# Nanobody mutations at a helical site on a DivIVA domain-containing protein

The target is a DivIVA domain-containing protein from Acidothermus. Its site is a helical surface mixing nonpolar, aromatic and charged side chains, and the binder is a 126-residue nanobody.

Target: MHDRWQAALEAFGYALLDVENRFEQDPSNVGSFDFSFPDDLGPLPPDLAEIAERLQLRAVELQQRLRAAENAVRERRAAVRAESESLRAEREALLRARRARGAERPMPRYIDTRG

Starting binder: QVQLVESGGGSVQAGGSLRLSCAASGNIANIGRYGWFRQAPGKEREGVAALAVVIDYAYYADSVKGRFTVSLDNAKNTVYLQMNSLKPEDTALYYCAARGRNRGGDKLSPSSYDYWGQGTQVTVSA

Here is the predicted structure of the unmutated complex.
Amino acid sequence: MHDRWQAALEAFGYALLDVENRFEQDPSNVGSFDFSFPDDLGPLPPDLAEIAERLQLRAVELQQRLRAAENAVRERRAAVRAESESLRAEREALLRARRARGAERPMPRYIDTRG
Amino acid sequence: QVQLVESGGGSVQAGGSLRLSCAASGNIANIGRYGWFRQAPGKEREGVAALAVVIDYAYYADSVKGRFTVSLDNAKNTVYLQMNSLKPEDTALYYCAARGRNRGGDKLSPSSYDYWGQGTQVTVSA
């Protein structure tokens, strides 16, 4: 059982390391961190408790950093979308105003074609 | 490819101390475990200590527990084996070994390791 716990903690550590490395390489491409321990490991051996605690704290810190980065990206995309919509609305208003100015000038009625 | 080069072996009287070094080079980013093994003449190679790198956890054979300490200097990519309270039965050729990251496996079995150094002799006289 100790060997299985040690292997699970190593897997947890590598999952953390992999996400940390990807985030350092590209902070704008934020992923998520998910990890599940096997259900049948039993109680944590006492000599692994400090290591498990360190990994848990590291995971919490990573999740906080990823969440903050995700929020920043979401806010930036929302701001870009809002500006794009505003510019589109301005363009439509300008085009509508140009059409309205043309419509204000009386159009001749073509009653007499030849003639 | 990982290359391992041991140093620090020698002769010492019983009760003395030695520190072995293992400089790792090559594709070392993927190393998951380092191990120290030893082989006395006429005996099978046996695991002495191992280090699970990602969790900084050390394992020791019962015969050396409390006397030997394994550590890693990440800046120098060098693994150390500090050997204190040496006994004549610690006399052996000591090997540094490494393996890639993986799940599970016997931490002190030679068959679980892929990369090996040339060995460094430790001789402990009575």

All structures and changes in binding described here are computed, not measured. Numbering runs sequentially along each chain rather than following an antibody scheme. Each step mutates the reference, the best design so far, and is compared with it.

Step 1. G32M lengthens a CDR1 glycine that only grazes target Tyr14. The prediction places this variant below the reference. Met32 rests against Tyr14, but the added contact does not help, perhaps because the loop needs glycine's small size or backbone freedom.

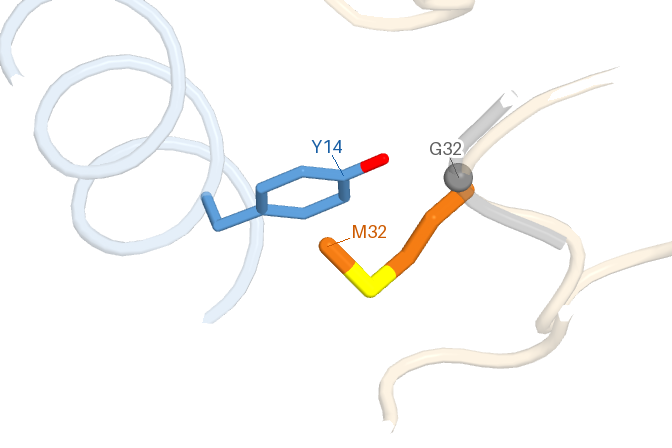
G32M beside target Tyr14, with the old side chain in gray, the new one in orange and the target in blue. Dashes in these pictures mark polar contacts in a single prediction; the description keeps to bonds found in a majority of the models.

Step 2. G32L+R33I+R101L replaces the same glycine and two binder arginines: Arg33 in CDR1 forms a salt bridge with target Glu10, while Arg101 in CDR3 lies against Tyr14 and pairs with Asp18. The variant is predicted to bind far less strongly. No reliable bound arrangement emerges. Nonpolar side chains cannot pair with these acids, a plausible cause, although the mutations' separate effects are unknown.

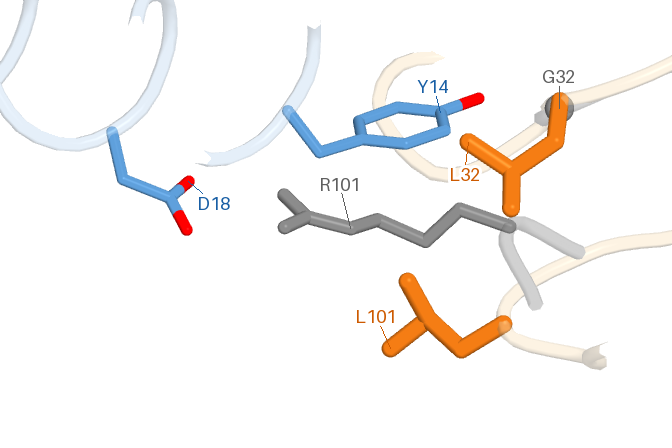
R101L and G32L with target Tyr14 and Asp18, the variant overlaid on the earlier design's pose.

Step 3. V54I enlarges a CDR2 valine that sits against target Glu10, Gly13 and Tyr14. The resulting complex is predicted to be tighter than with the reference. Ile54 keeps those contacts and also reaches Leu17. Because Gly13 has no side chain, it presumably leaves a hollow on the helix that isoleucine fills more fully. The V54I design becomes the reference.

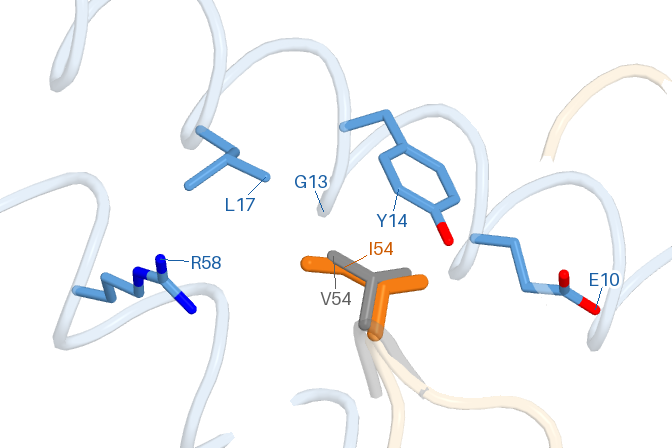
V54I among target Glu10, Gly13, Tyr14, Leu17 and Arg58.

Step 4. R33Y substitutes the CDR1 arginine paired with target Glu10. Predicted binding is about the same. Tyr33 hydrogen-bonds to Glu10 and lies against it, which may compensate for the missing charge pair. The salt bridge from binder Lys107 to target Asp3 also disappears. The reference is unchanged.

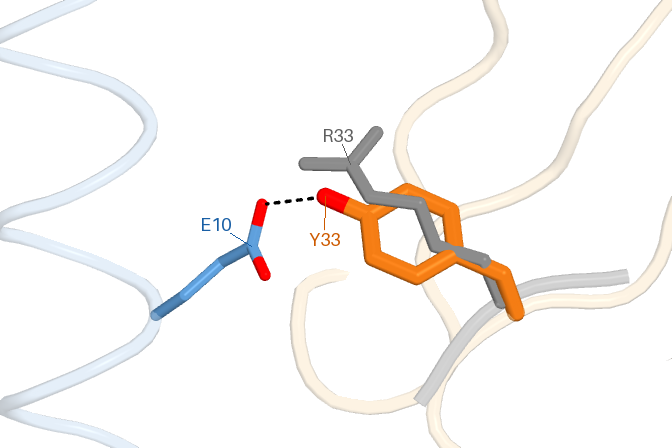
R33Y next to target Glu10.

Step 5. A52N+Y59M+R101I alters binder Ala52, which brushes target Glu10; Tyr59, which rests on and hydrogen-bonds to Gln6; and Arg101, the partner of Tyr14 and Asp18. Carrying these mutations, the binder is expected to attach much less firmly. Asn52 gains a hydrogen bond to Glu10, but Met59 hardly reaches Gln6, and Ile101 retains Tyr14 without Asp18. Elsewhere, binder Ile54 leaves Tyr14, Ile55 loses a backbone hydrogen bond to target Arg54, and the Lys107 bridge breaks. Losing the Asp18 pair may contribute, but the damage is too widespread to assign.

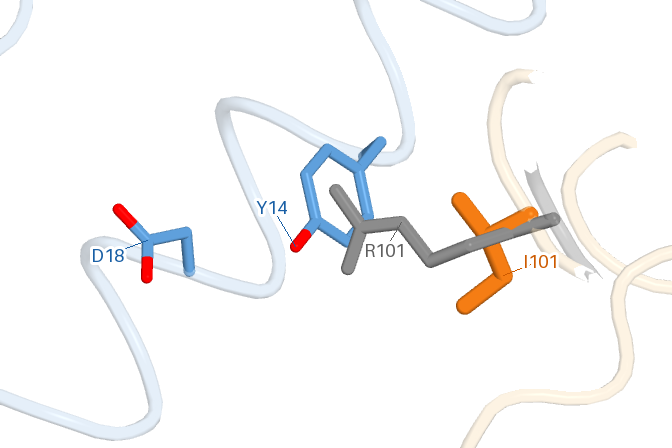
R101I with target Tyr14 and Asp18.

Step 6. G104S modifies a CDR3 glycine with no persistent target contact. Modelled binding strength seems about level with the reference. Ser104 also stays clear of the target. The Lys107 bridge to Asp3 is again absent, suggesting that it contributes little. The mutation is not kept.

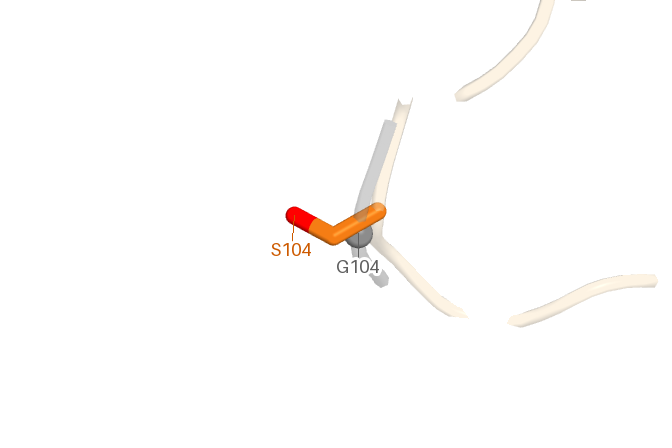
G104S, with no target residue near enough to draw.

Step 7. I55P replaces a CDR2 isoleucine that nestles against target Leu9, Glu10 and Ile51 and makes the backbone hydrogen bond to Arg54. The prediction puts the variant far below the reference. The model cannot place it on the target with confidence. Proline offers less nonpolar reach, lacks a backbone NH and restricts the chain, so it may disrupt both the local fit and the loop that carries Ile54 and Tyr57.

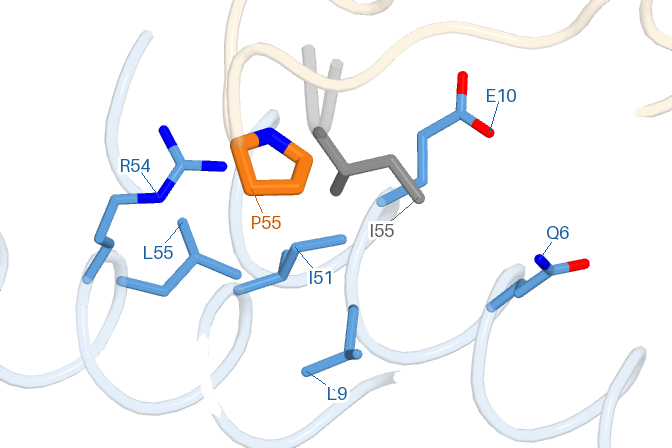
I55P with target Gln6, Leu9, Glu10, Ile51, Arg54 and Leu55.

Step 8. Y57N exchanges a CDR2 tyrosine that contacts target His2, Gln6, Leu48 and Ile51 and hydrogen-bonds to Asp47. This variant is predicted to bind less strongly. Asn57 touches only Ile51. A short amide apparently cannot replace a ring that spans this patch and presents a hydroxyl to the acid.

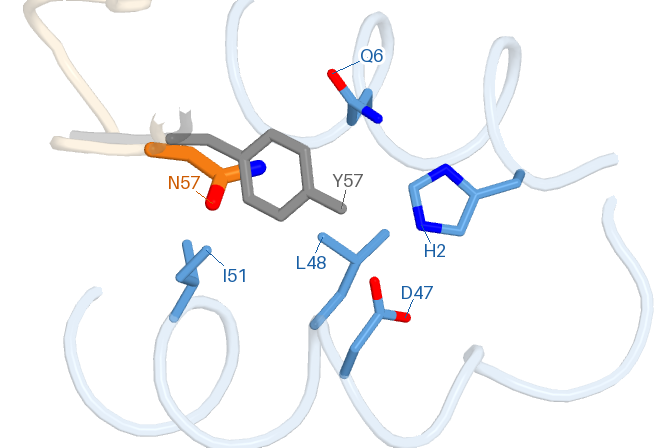
Y57N with target His2, Gln6, Asp47, Leu48 and Ile51.

Step 9. A29S adds a hydroxyl to a CDR1 residue that makes no lasting contact with the target. The modelled complex is little different in strength from that of the reference. Ser29 finds no partner, and the backbone bond from binder Ile55 to target Arg54 lapses at no evident cost. The reference stands.

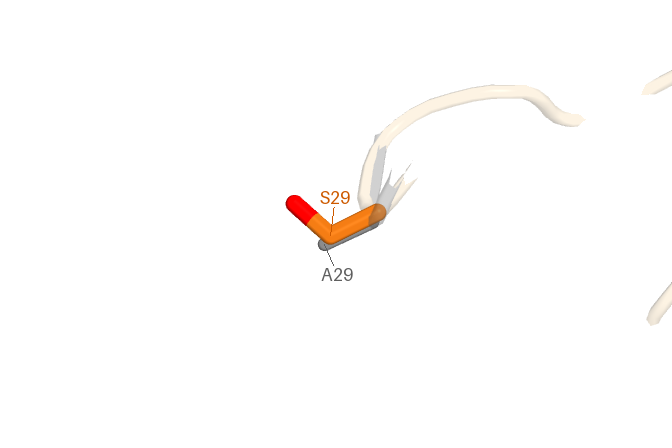
A29S, with no target residue close enough to show.

Step 10. R33Y+R99I+D114Q changes the binder's partner for Glu10 along with Arg99 and Asp114, CDR3 residues that do not consistently touch the target. Computed binding is essentially the same. Tyr33 engages Glu10 as in step 4, and the Lys107 bridge is lost. Ile99 and Gln114 remain outside the interface, which probably explains why they add nothing. None is carried forward.

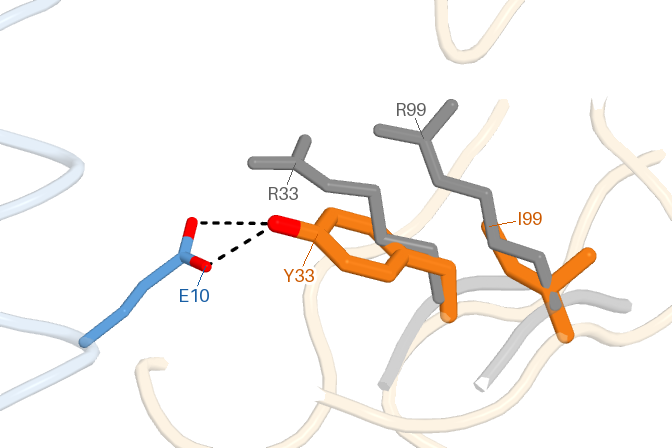
R33Y and R99I, shown with target Glu10.

Step 11. I31N+G32D+R101Q mutates CDR1 residues Ile31 and Gly32, both at the edge of target Tyr14, and Arg101, which engages Tyr14 and Asp18. The binder is predicted to attach far less firmly. Asp32 contacts and hydrogen-bonds to Tyr14, while Asn31 and Gln101 hold no stable contact. Binder Arg103 moves against Tyr14, Tyr59 switches its hydrogen bond from Gln6 to Glu10, and Tyr57 leaves His2. Removing a positive charge and adding a negative one may be unfavorable near this acidic helix, though no mutation is isolated.

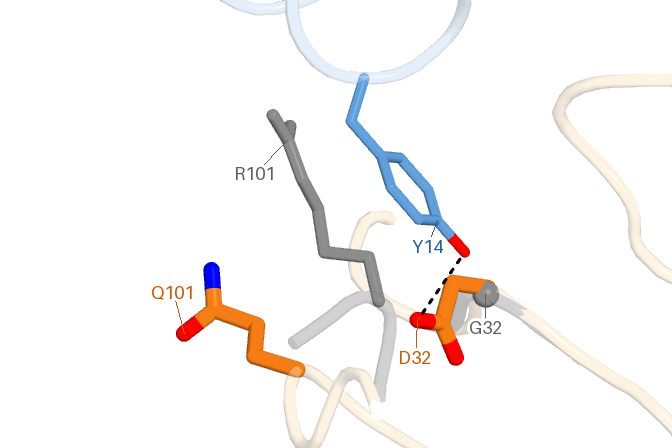
R101Q and G32D near target Tyr14, with the old binder overlaid on the new pose.

Step 12. I31V+A52K+N102D changes binder Ile31 and Ala52, which lightly touch target Tyr14 and Glu10 respectively, and Asn102 in CDR3, which has no regular partner. Predicted binding strength seems about level with the reference. Lys52 lies against Glu10, forms a salt bridge with it and hydrogen-bonds to Gln6; Val31 and Asp102 stay off the target. However, binder Arg33 loses Glu10, Tyr59 no longer rests on Gln6, and Ile55 gains Gln6 while losing its backbone bond. The new contacts appear to replace old ones, and the reference is retained.

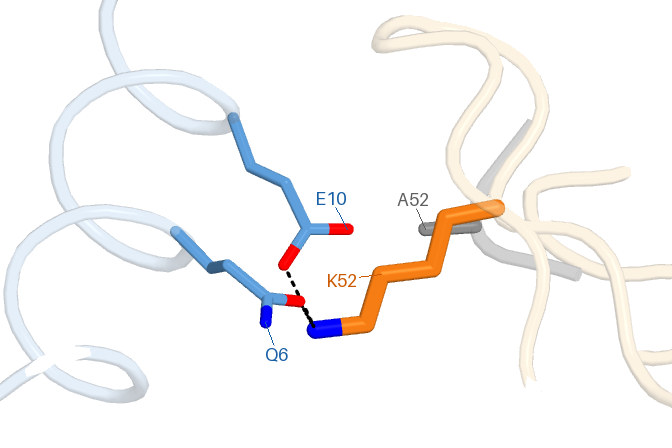
A52K with target Gln6 and Glu10.

Step 13. S111A removes the hydroxyl from a CDR3 serine with no sustained target contact. The prediction places it roughly level with the reference. Ala111 is likewise uninvolved, consistent with a position that matters little to recognition. The mutation is not adopted.

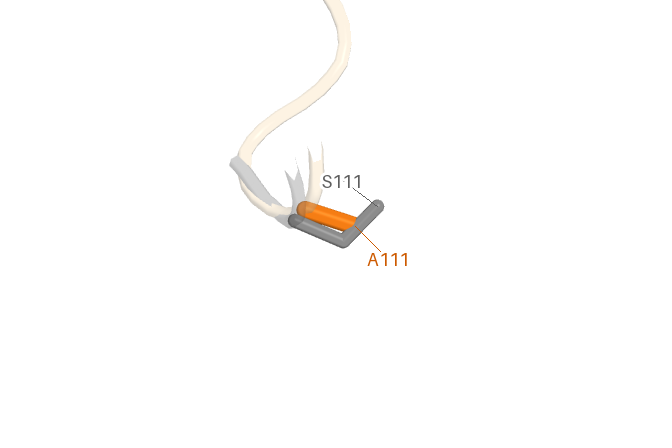
S111A, with no target residue within drawing range.

Step 14. G32T+R33S+Y57F replaces the binder glycine beside Tyr14, the arginine paired with Glu10, and the tyrosine spanning His2, Gln6, Asp47, Leu48 and Ile51. The variant is expected to bind less strongly. Thr32 meets Tyr14, Ser33 makes no stable contact, and binder Lys107 shifts from Asp3 to Glu10. Phe57 keeps Gln6, Leu48 and Ile51 but loses His2 and, lacking a hydroxyl, the Asp47 bond. Any of the mutations could account for the decline.

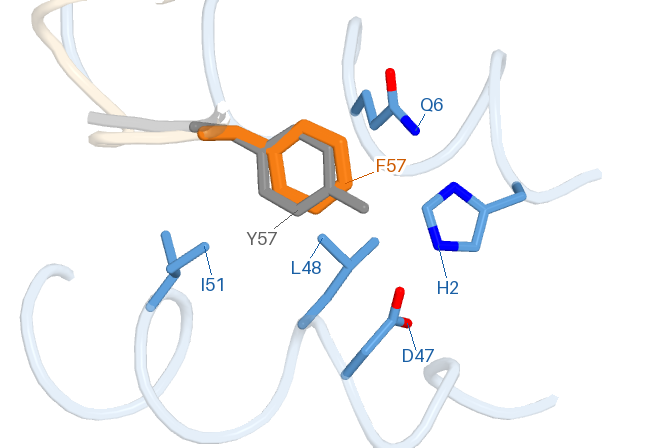
Y57F with target His2, Gln6, Asp47, Leu48 and Ile51.

Step 15. R33Y+Y59A+S111A changes binder Arg33, paired with target Glu10; Tyr59 in CDR2, bonded to Gln6; and the noncontacting Ser111. The complex is predicted to be tighter than with the reference. Tyr33 lies against Glu10 and now hydrogen-bonds to both Glu10 and Gln6. Neither alanine holds a target contact, and the Ile55 backbone bond and Lys107 bridge are absent. R33Y and S111A were each neutral alone, so shrinking Tyr59 may give Tyr33 access to Gln6, but Y59A alone is untested. This design becomes the reference.

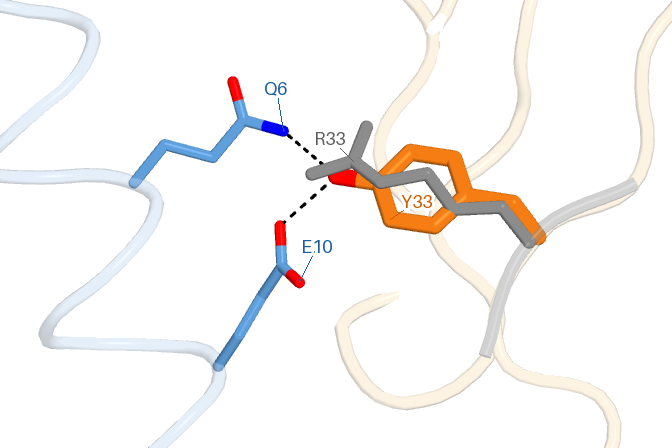
R33Y with target Gln6 and Glu10.

The best design overall carries R33Y+V54I+Y59A+S111A. It is predicted to bind far more strongly than the starting nanobody, with a confidently modelled interface.

Final binder: QVQLVESGGGSVQAGGSLRLSCAASGNIANIGYYGWFRQAPGKEREGVAALAVIIDYAAYADSVKGRFTVSLDNAKNTVYLQMNSLKPEDTALYYCAARGRNRGGDKLSPASYDYWGQGTQVTVSA

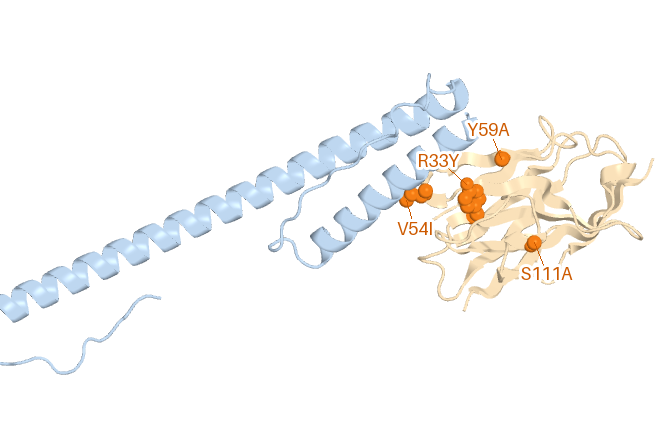
The final complex, with the target in pale blue, the binder in pale orange and side chains that differ from the start as orange spheres.

The predictions favor a binder centered on CDR2. Position 54 suits isoleucine, which covers target Gly13 and reaches Leu17, while Ile55 supplies nonpolar bulk against Leu9 and Ile51. Position 57 favors tyrosine, whose ring covers Leu48 and Ile51 and which hydrogen-bonds to Asp47 and His2 in the final model. On the flanks, tyrosine at 33 serves Gln6 and Glu10 when accompanied by alanine at 59, and arginine at 101 serves Tyr14 and Asp18.

The predictions disfavor proline at 55, asparagine at 57 and enlargement of Gly32, although only methionine is tested there alone. Every variant lacking Arg101 fares far worse, but each carries other mutations too. The Lys107 bridge and the Ile55 backbone bond appear dispensable, and mutations away from the interface show no predicted benefit of their own.